A small helical surface that mixes acidic and oily side chains poses a double problem: a binder must cover the nonpolar groups without stranding the charges and backbone polar groups beside them. The target here, a Ner winged helix-turn-helix DNA-binding domain-containing protein, presents such a surface to a nanobody.

Target sequence: MGMIWTKPKIKCALEERGMTLTGLADLNGINPSVMRNVWTRGSRGAEKALAEFLDVKPAELFPDRYPIRKSRLLSKENEALIERAKAQRAADNGCAA

Starting nanobody: QVQLVESGGGLVQAGGSLKVSCAASGRTFKYLFMAWFRQAPGKEREFVSGIDGLGNTHYADSVKGRFTISRDNTKNTVSLQMDSLKPEDTAVYYCAASKTWGVEIDPASAYDYWGQGTQVTVSS

Co-folded model of the target and the binder:
Amino acid sequence: MGMIWTKPKIKCALEERGMTLTGLADLNGINPSVMRNVWTRGSRGAEKALAEFLDVKPAELFPDRYPIRKSRLLSKENEALIERAKAQRAADNGCAA
Amino acid sequence: QVQLVESGGGLVQAGGSLKVSCAASGRTFKYLFMAWFRQAPGKEREFVSGIDGLGNTHYADSVKGRFTISRDNTKNTVSLQMDSLKPEDTAVYYCAASKTWGVEIDPASAYDYWGQGTQVTVSS
């Protein structure tokens, strides 16, 4: 059975190895405030750094944030925007004609 | 698993210089505290020098000013430049790594991974 990673467990694992969020940020070129806020704000870089340090996958640490599903939501929004742009261009061309 | 392989040992005259290097496996090298230990015949293994992933260095009193530790996190190497060598520096030099950036860096028991060692011999 796999380990369930909670915020306290992640922080404990860092402390047991003498690692701090600031140190991890510095090692990976990440803004320390972005790393400190990883618990409340999604940051792919910060999440990846934590996962790499703990030798696990990001989805194991932050299961509610993975997999990234941009295509489902963004595709529908993008299709709507593309349809609007096509309609606008057709209206403009019609006036010129 | 981290594997460590030392190289660069050899025979050198007193007052000379030698560089030993350690190649490490894996993507987690930058998260390791890296160290050099040495063991002379009939003696216990002793701490020589250490360096954390951010480049902070540590030296045993007996080598300060003569030895310089460095690391390259992109090549997964740690090196020890040894200058002004003395016959007392004759030993097998071991590369060691710890997953823990601990307070106590001197005890050999603090280190999780060890290389096979490379012989450094300083002739008088």
């Amino acid at each position: 059975m796999g380990m369930i990673w909670t915020k306290p467990k992640i922080k404990c694992a860092l402390e047991e190895r003498g690692m701090t969020l600031t140190g991890l940020a510095d090692l990976n070129g990440i803004n320390p405030s972005v790393m400190r806020n990883v618990w409340t704000r999604g940051s792919r870089g910060a999440e990846k750094a934590l996962a790499e340090f703990l030798d696990v996958k990001p989805a194991e640490l932050f299961p509610d944030r993975y997999p990234i599903r941009k295509s489902r939501l963004l595709s529908k929004e993008n299709e709507a925007l593309i349809e609007r742009a096509k309609a606008q261009r057709a209206a403009d061309n019609g006036c010129a004609a | 698993q981290v594997q460590l392989v030392e190289s660069g040992g050899g025979l050198v005259q007193a007052g000379g210089s030698l560089k030993v290097s350690c190649a490490a496996s894996g993507r987690t090298f930058k998260y390791l505290f890296m160290a050099w230990f040495r063991q002379a015949p009939g003696k216990e293994r002793e701490f020589v020098s250490g360096i954390d992933g951010l480049g902070n260095t540590h030296y045993a009193d007996s080598v300060k000013g003569r030895f310089t530790i460095s690391r390259d996190n992109t090549k997964n190497t740690v090196s020890l430049q040894m200058d002004s060598l003395k016959p007392e520096d004759t030993a097998v030099y071991y590369c060691a790594a710890s997953k823990t950036w601990g307070v106590e860096i001197d005890p050999a028991s603090a280190y999780d991974y060890w290389g096979q060692g490379t012989q450094v011999t300083v002739s008088s």

Nothing is measured in the laboratory; structures and outcomes alike are computed. Numbering is sequential along each chain, and mutations always refer to the nanobody.

Initially, CDR1 residues Lys30 and Tyr31 meet the target's helical Asn28 and Glu52, while Leu54 in CDR2 rests against target Asp26 and Leu27. CDR3 residues 99 to 101 run past target Arg17 toward Met19, which lies in a loop. The starting nanobody serves as the current lead until a design surpasses it.

## Design 1: CDR1 and CDR3

Thr28→Met/Tyr31→Thr/Lys99→Arg/Thr100→Arg is assessed here, and its predicted binding is far weaker than that of the current lead. No reliable complex emerges. Thr28 only grazes target Glu52, and Lys99 and Thr100 adjoin target Arg17. Tyr31 does more, lying against target Leu24, Leu27, Glu52 and Phe53 and hydrogen bonding to Asn28 and Glu52. Threonine probably cannot span that surface, though the four mutations cannot be separated.

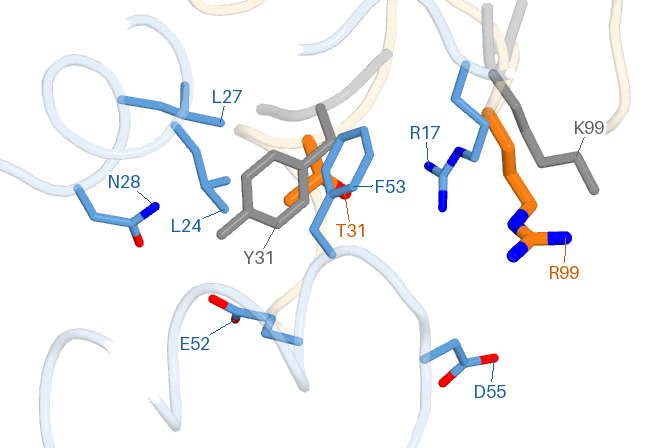
Tyr31→Thr/Lys99→Arg near target Arg17, Leu27, Glu52 and Phe53, with old side chains gray, new ones orange and target residues blue. In every panel, a dashed line is a polar contact in that particular model; the text goes by what most predictions agree on, which may be fewer bonds.

## Design 2: Positions 31 and 53

Tyr31→Lys/Gly53→Leu greatly weakens predicted binding, and the orientation becomes uncertain. Lysine could in principle pair with target Glu52, but it offers no ring to the neighboring hydrophobic residues. Leucine meanwhile adds bulk in CDR2, where glycine just brushes target Leu27.

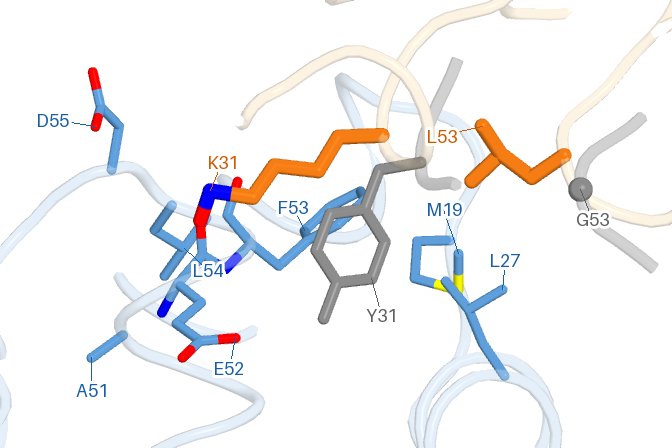
Tyr31→Lys/Gly53→Leu beside target Met19, Leu27, Glu52 and Phe53.

## Design 3: Along CDR3

Checked computationally, Thr100→Asn/Gly102→Asn/Val103→Lys/Pro107→Leu looks like an upgrade and becomes the current lead. Asn100 keeps threonine's contact with target Arg17 and adds a hydrogen bond to the Glu16 backbone. Asn102 bonds to the backbone of target Glu15, where glycine had no lasting partner. Positions 103 and 107 remain unengaged, and Trp101 loses touch with target Leu27. Amides suit the exposed backbone at a helix end, so the new bonds plausibly explain the gain, although neither is tested alone.

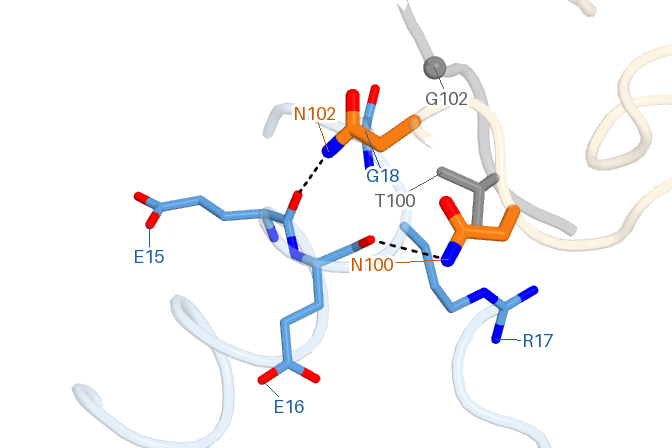
Thr100→Asn/Gly102→Asn alongside target Glu15, Glu16, Arg17 and Gly18.

## Design 4: Positions 31 and 99

The predicted consequence of Tyr31→Trp/Lys99→Glu is sharply weakened binding, with no dependable pose. Tryptophan is aromatic, but it is larger and lacks the hydroxyl available for bonding near target Asn28 and Glu52. Lys99 bonds to target Arg17 through its backbone, which glutamate could also do, but the reversed charge may suit this acidic site poorly.

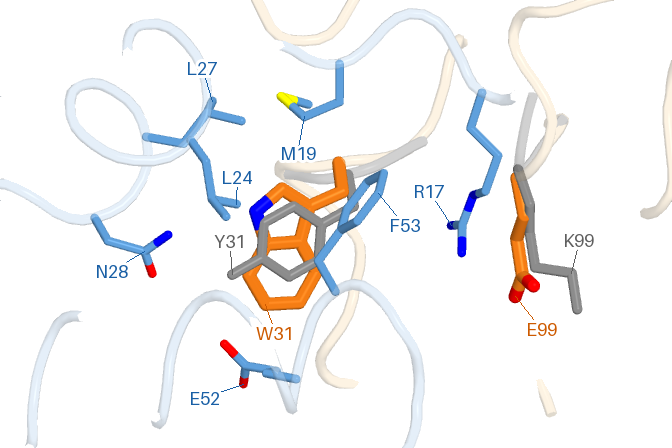
Tyr31→Trp/Lys99→Glu laid onto the earlier design's pose, near target Arg17, Asn28, Glu52 and Phe53.

## Design 5: CDR1 and CDR2

For Tyr31→Val/Gly53→Pro/Leu54→Ala, computed binding falls far below that of the current lead. The nanobody cannot be placed with confidence. All three original residues touch target Leu27, so shortening two and stiffening the backbone at the third probably dismantles the cover over that leucine.

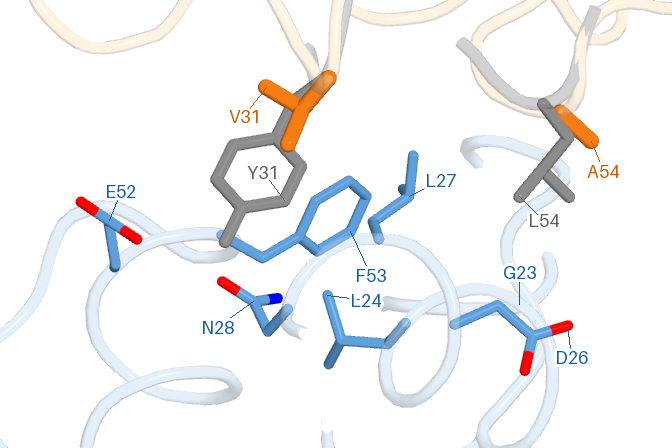
Tyr31→Val/Leu54→Ala superimposed on the earlier design's pose, around target Asp26, Leu27 and Phe53.

## Design 6: Positions 99, 100 and 102

Lys99→Tyr/Asn100→Pro/Asn102→Phe severely weakens modelled binding and leaves the complex unresolved. The original residues hydrogen bond to target Arg17, Glu16 and Glu15, respectively. Neither proline nor phenylalanine has a side chain that can do so, and proline may also distort the loop.

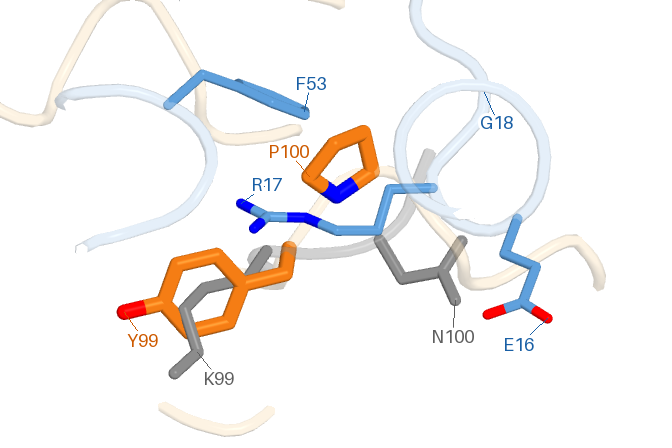
Lys99→Tyr/Asn100→Pro placed on the earlier design's pose, beside target Glu16, Arg17 and Phe53.

## Design 7: Positions 53 and 102

In silico, Gly53→Arg/Asn102→Asp looks like a major downgrade. No trustworthy arrangement is found. Aspartate has asparagine's shape, but it cannot donate a side-chain hydrogen bond to the backbone of target Glu15, and it brings negative charge toward two glutamates. Arginine crowded beside target Leu27 could equally be responsible.

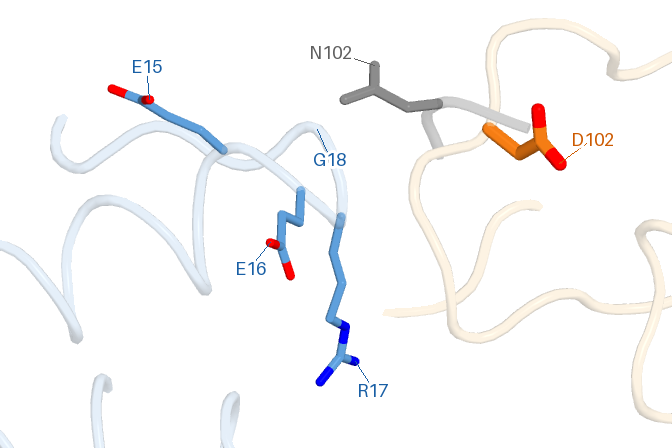
Asn102→Asp overlaid on the earlier design's pose, near target Glu15, Glu16 and Arg17.

## Design 8: Positions 56 and 105

Asn56→Lys/Ile105→Thr results in stronger predicted binding, and both mutations are carried forward. Neither the CDR2 nor the CDR3 position touches the target consistently, before or after, although Trp101 regains its contact with target Leu27. Any effect is presumably indirect, perhaps through loop shape or added positive charge.

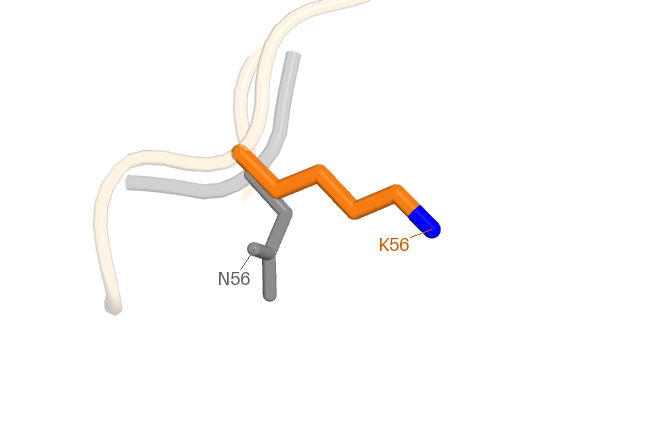
Asn56→Lys, with no target residue close enough to be drawn.

## Design 9: Positions 99 to 101

The Lys99→Arg/Asn100→Trp/Trp101→Ser variant is predicted to bind much more weakly than the current lead. Its pose is uncertain. Trp101 normally makes a backbone-to-backbone hydrogen bond with target Arg17 while covering Met19 and Leu27. Serine cannot supply that cover, and a tryptophan one position earlier apparently does not compensate, while displacing the asparagine that bonds to target Glu16.

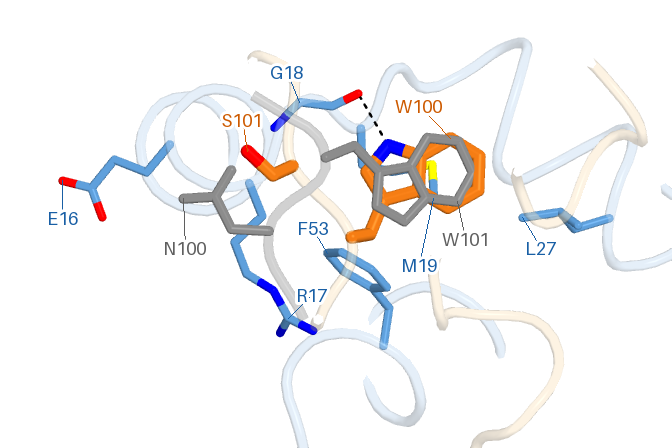
Asn100→Trp/Trp101→Ser near target Glu16, Arg17, Met19 and Leu27.

## Design 10: All three loops

Lys30→Asp/Gly53→Met/Leu54→Pro/Trp101→Ile strongly reduces predicted affinity, and no convincing complex forms. Lys30 lies against target Leu27 and hydrogen bonds to Asn28; aspartate is shorter and would bring negative charge near target Glu52. The other three residues also border target Leu27, and isoleucine offers much less surface than Trp101, so several losses may combine.

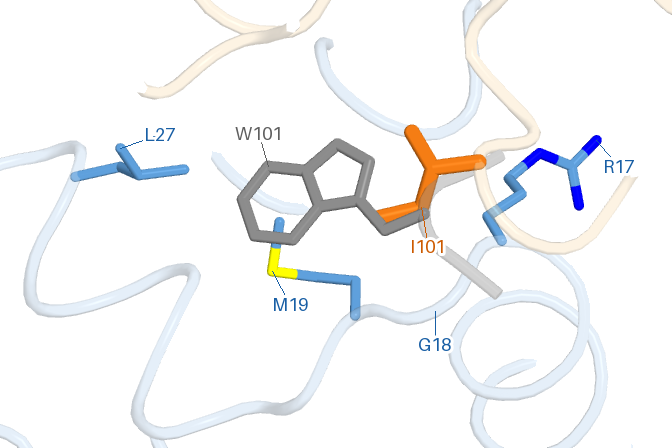
Trp101→Ile beside target Arg17, Gly18, Met19 and Leu27.

## Design 11: Positions 56, 100 and 108

By computation, Lys56→Arg/Asn100→Leu/Ala108→Glu is a large step down. Leu100 still rests against target Arg17, but the hydrogen bond to the Glu16 backbone disappears. Positions 56 and 108 have no persistent partners in either form. This suggests that asparagine's amide matters beyond its size, although the added glutamate may contribute from a distance.

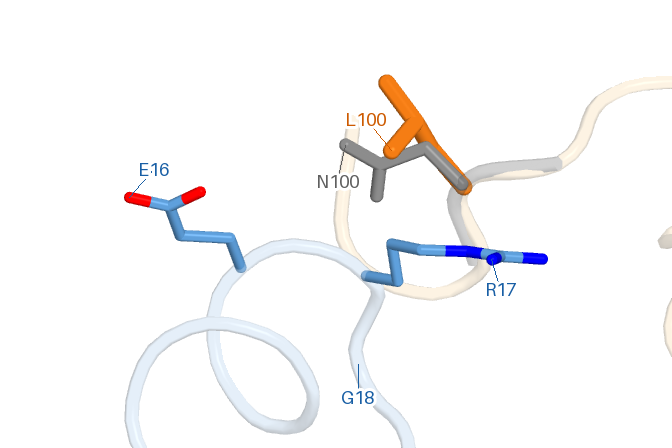
Asn100→Leu next to target Glu16, Arg17 and Gly18.

## Design 12: Positions 31, 54 and 100

The expected consequence of Tyr31→Ile/Leu54→Phe/Asn100→Tyr is much weaker binding, without a settled pose. Isoleucine retains greasiness but cannot reproduce Tyr31's hydrogen bonds to target Asn28 and Glu52. The new rings may also fit poorly where Leu54 meets target Asp26 and Leu27 and where Asn100 meets Glu16.

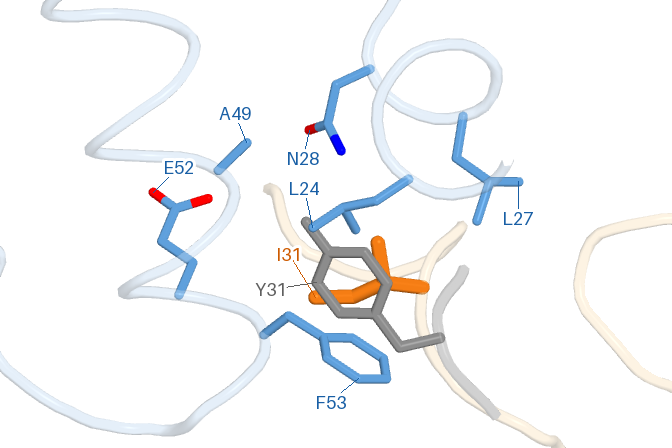
Tyr31→Ile among target Leu24, Leu27, Asn28, Glu52 and Phe53.

## Design 13: Adjacent CDR2 residues

With Gly53→Ala/Leu54→Ile, modelled binding is far weaker than that of the current lead. The pose becomes unreliable, although the changes amount to one added methyl group and one shifted branch. The modest original contacts with target Asp26 and Leu27 do not explain so large a loss. This turn may need glycine's backbone freedom, leucine's shape, or both.

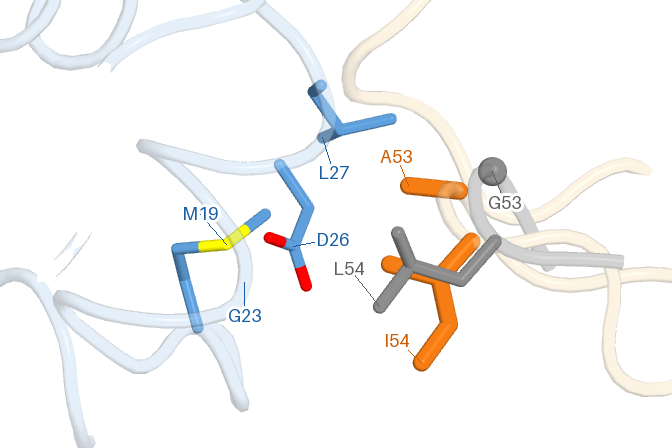
Gly53→Ala/Leu54→Ile near target Met19, Gly23, Asp26 and Leu27.

## Design 14: Positions 31, 53, 54 and 102

Tyr31→Gly/Gly53→Ala/Leu54→Ser/Asn102→Ser drastically weakens computed binding and yields no credible placement. Removing the ring at 31 and the leucine at 54 strips away much of the nonpolar surface facing target Leu27. Serine at 102 may also be too short to reach the backbone of target Glu15.

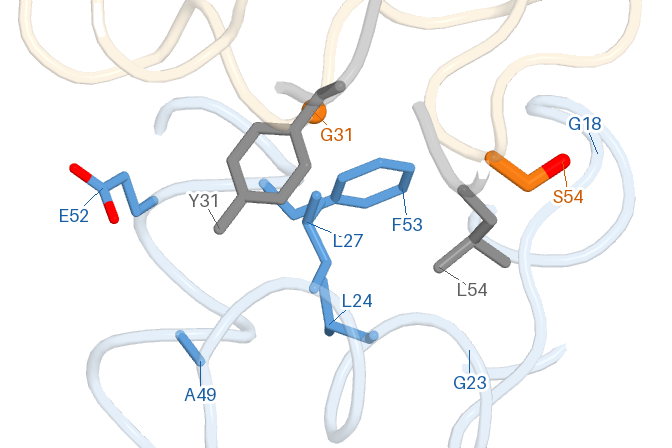
Tyr31→Gly/Leu54→Ser around target Leu24, Leu27, Glu52 and Phe53.

## Design 15: Positions 54, 99 and 100

Evaluated in silico, Leu54→Tyr/Lys99→Leu/Asn100→Ser looks like a substantial downgrade. Tyr54 keeps leucine's contacts with target Asp26 and Leu27, adding contact and a backbone hydrogen bond with Gly23. Leu99 preserves the backbone bond to target Arg17 and leans against that residue.

However, Ser100 touches target Arg17 without bonding to Glu16, and Asn102 loses its bond to Glu15. Nanobody Arg27 gains a salt bridge with target Asp55 but approaches the like charge of Arg17. The new contacts apparently cannot offset the disturbance along CDR3.

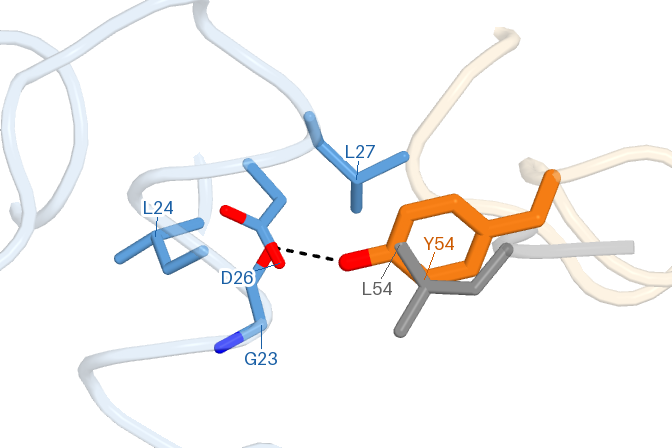
Leu54→Tyr beside target Gly23, Leu24, Asp26 and Leu27.

## Design 16: Positions 54 and 99

Leu54→Glu/Lys99→Arg brings a steep fall in predicted binding. Glu54 replaces contact with target Asp26 and Leu27 by a likely repulsion from Asp26. Arg99 gives up the bond to target Arg17, instead bonding to the backbone of Glu52 and Phe53 and forming a salt bridge with Asp55. Tyr31 shifts from target Leu27 toward Asn28, and Asn100 releases Glu16. The new salt bridge thus seems to come at the expense of the wider fit.

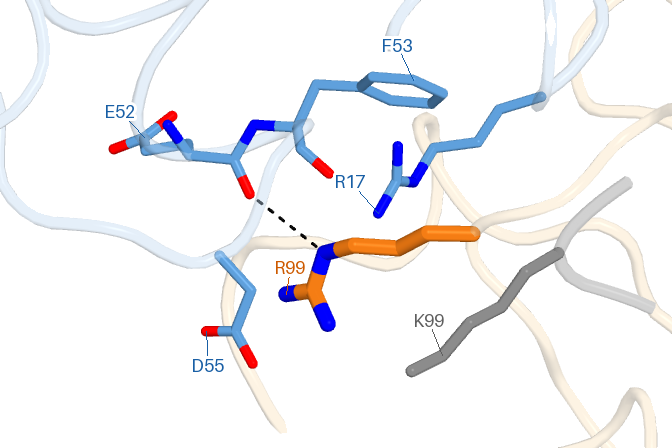
Lys99→Arg near target Arg17, Glu52, Phe53 and Asp55.

## Design 17: Positions 31, 100 and 101

Predicted binding of Tyr31→Ile/Asn100→Lys/Trp101→Phe is much weaker than that of the current lead, and the orientation is undetermined. Phenylalanine may be too small to bridge target Met19 and Leu27 as tryptophan does. Lysine swaps the amide that bonds to target Glu16 for a positive charge beside Arg17, while isoleucine again removes Tyr31's ring and hydroxyl.

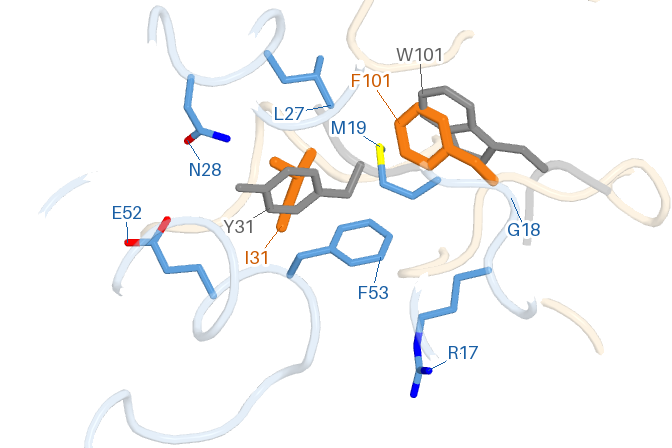
Tyr31→Ile/Trp101→Phe near target Met19, Leu27, Glu52 and Phe53.

## Design 18: Positions 104, 108 and 110

Glu104→Arg/Ala108→Pro/Ala110→Asn strengthens predicted binding and becomes the current lead. None of these CDR3 positions has a lasting target partner before or after, so contacts do not account for the gain. Proline might steady the loop, and replacing glutamate with arginine might favor approach to the acidic site.

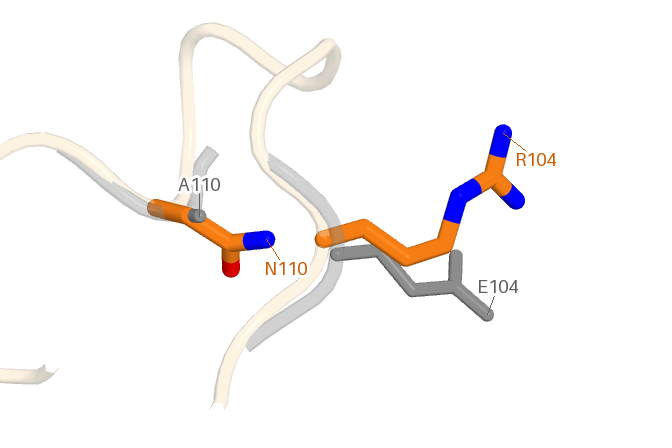
Glu104→Arg/Ala110→Asn, with no target residue near enough to appear.

## Design 19: Positions 27 and 53

In the calculations, Arg27→Lys/Gly53→Leu amounts to a large downgrade. Lysine fails to maintain the salt bridge between Arg27, in CDR1, and target Glu52. Leu53 reaches target Met19 and Phe53, whereas glycine only skims Leu27. At the same time, Trp101 loses target Met19 and its backbone bond with Arg17, and Asn100 loses its bond to Glu16. Leucine appears to compete for the surface that tryptophan occupies.

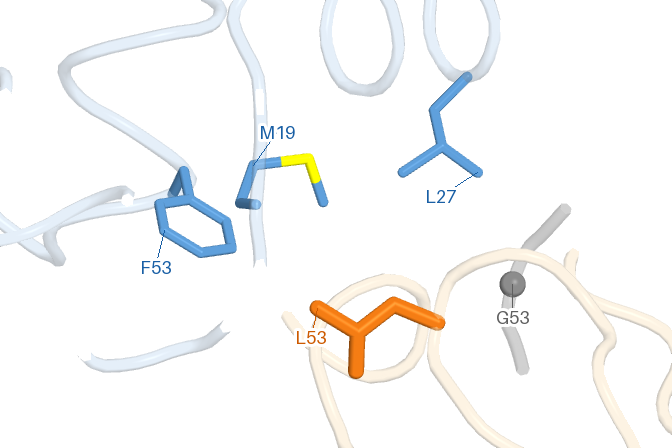
Gly53→Leu beside target Met19, Leu27 and Phe53.

## What the target asks of a binder

Design 18 is the best overall, combining its own mutations with those of designs 3 and 8. It has a confidently modelled interface and is predicted to bind far better than the starting nanobody.

Final sequence: QVQLVESGGGLVQAGGSLKVSCAASGRTFKYLFMAWFRQAPGKEREFVSGIDGLGKTHYADSVKGRFTISRDNTKNTVSLQMDSLKPEDTAVYYCAASKNWNKRTDLPSNYDYWGQGTQVTVSS

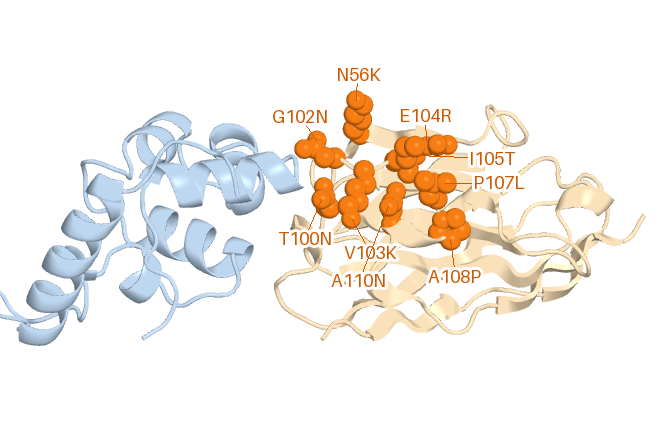
The final complex, with the target pale blue, the nanobody pale orange and side chains that differ from the start as orange spheres.

Because every design changes several residues, individual preferences remain inferences. The predictions favor two aromatic anchors: Tyr31, covering target Leu24, Leu27 and Phe53 while hydrogen bonding to Asn28 and Glu52, and Trp101, covering target Gly18, Met19 and Leu27. Every design that replaces either loses a reliable pose. In CDR2 they favor glycine at 53 and leucine at 54, against target Leu27.

At the polar edges, they favor long basic side chains, Arg27 and Lys30, paired with target Glu52. In CDR3, Lys99 and Trp101 hold target Arg17 through backbone bonds, while the small amides of Asn100 and Asn102 engage the backbone of target Glu16 and Glu15. All three improving designs also add positive charge outside the contact surface, though never in isolation.

The predictions disfavor any side chain at 53, acidic residues facing the target's carboxylates, and new contacts gained by dislodging CDR3 from the target's Glu15 to Met19 segment.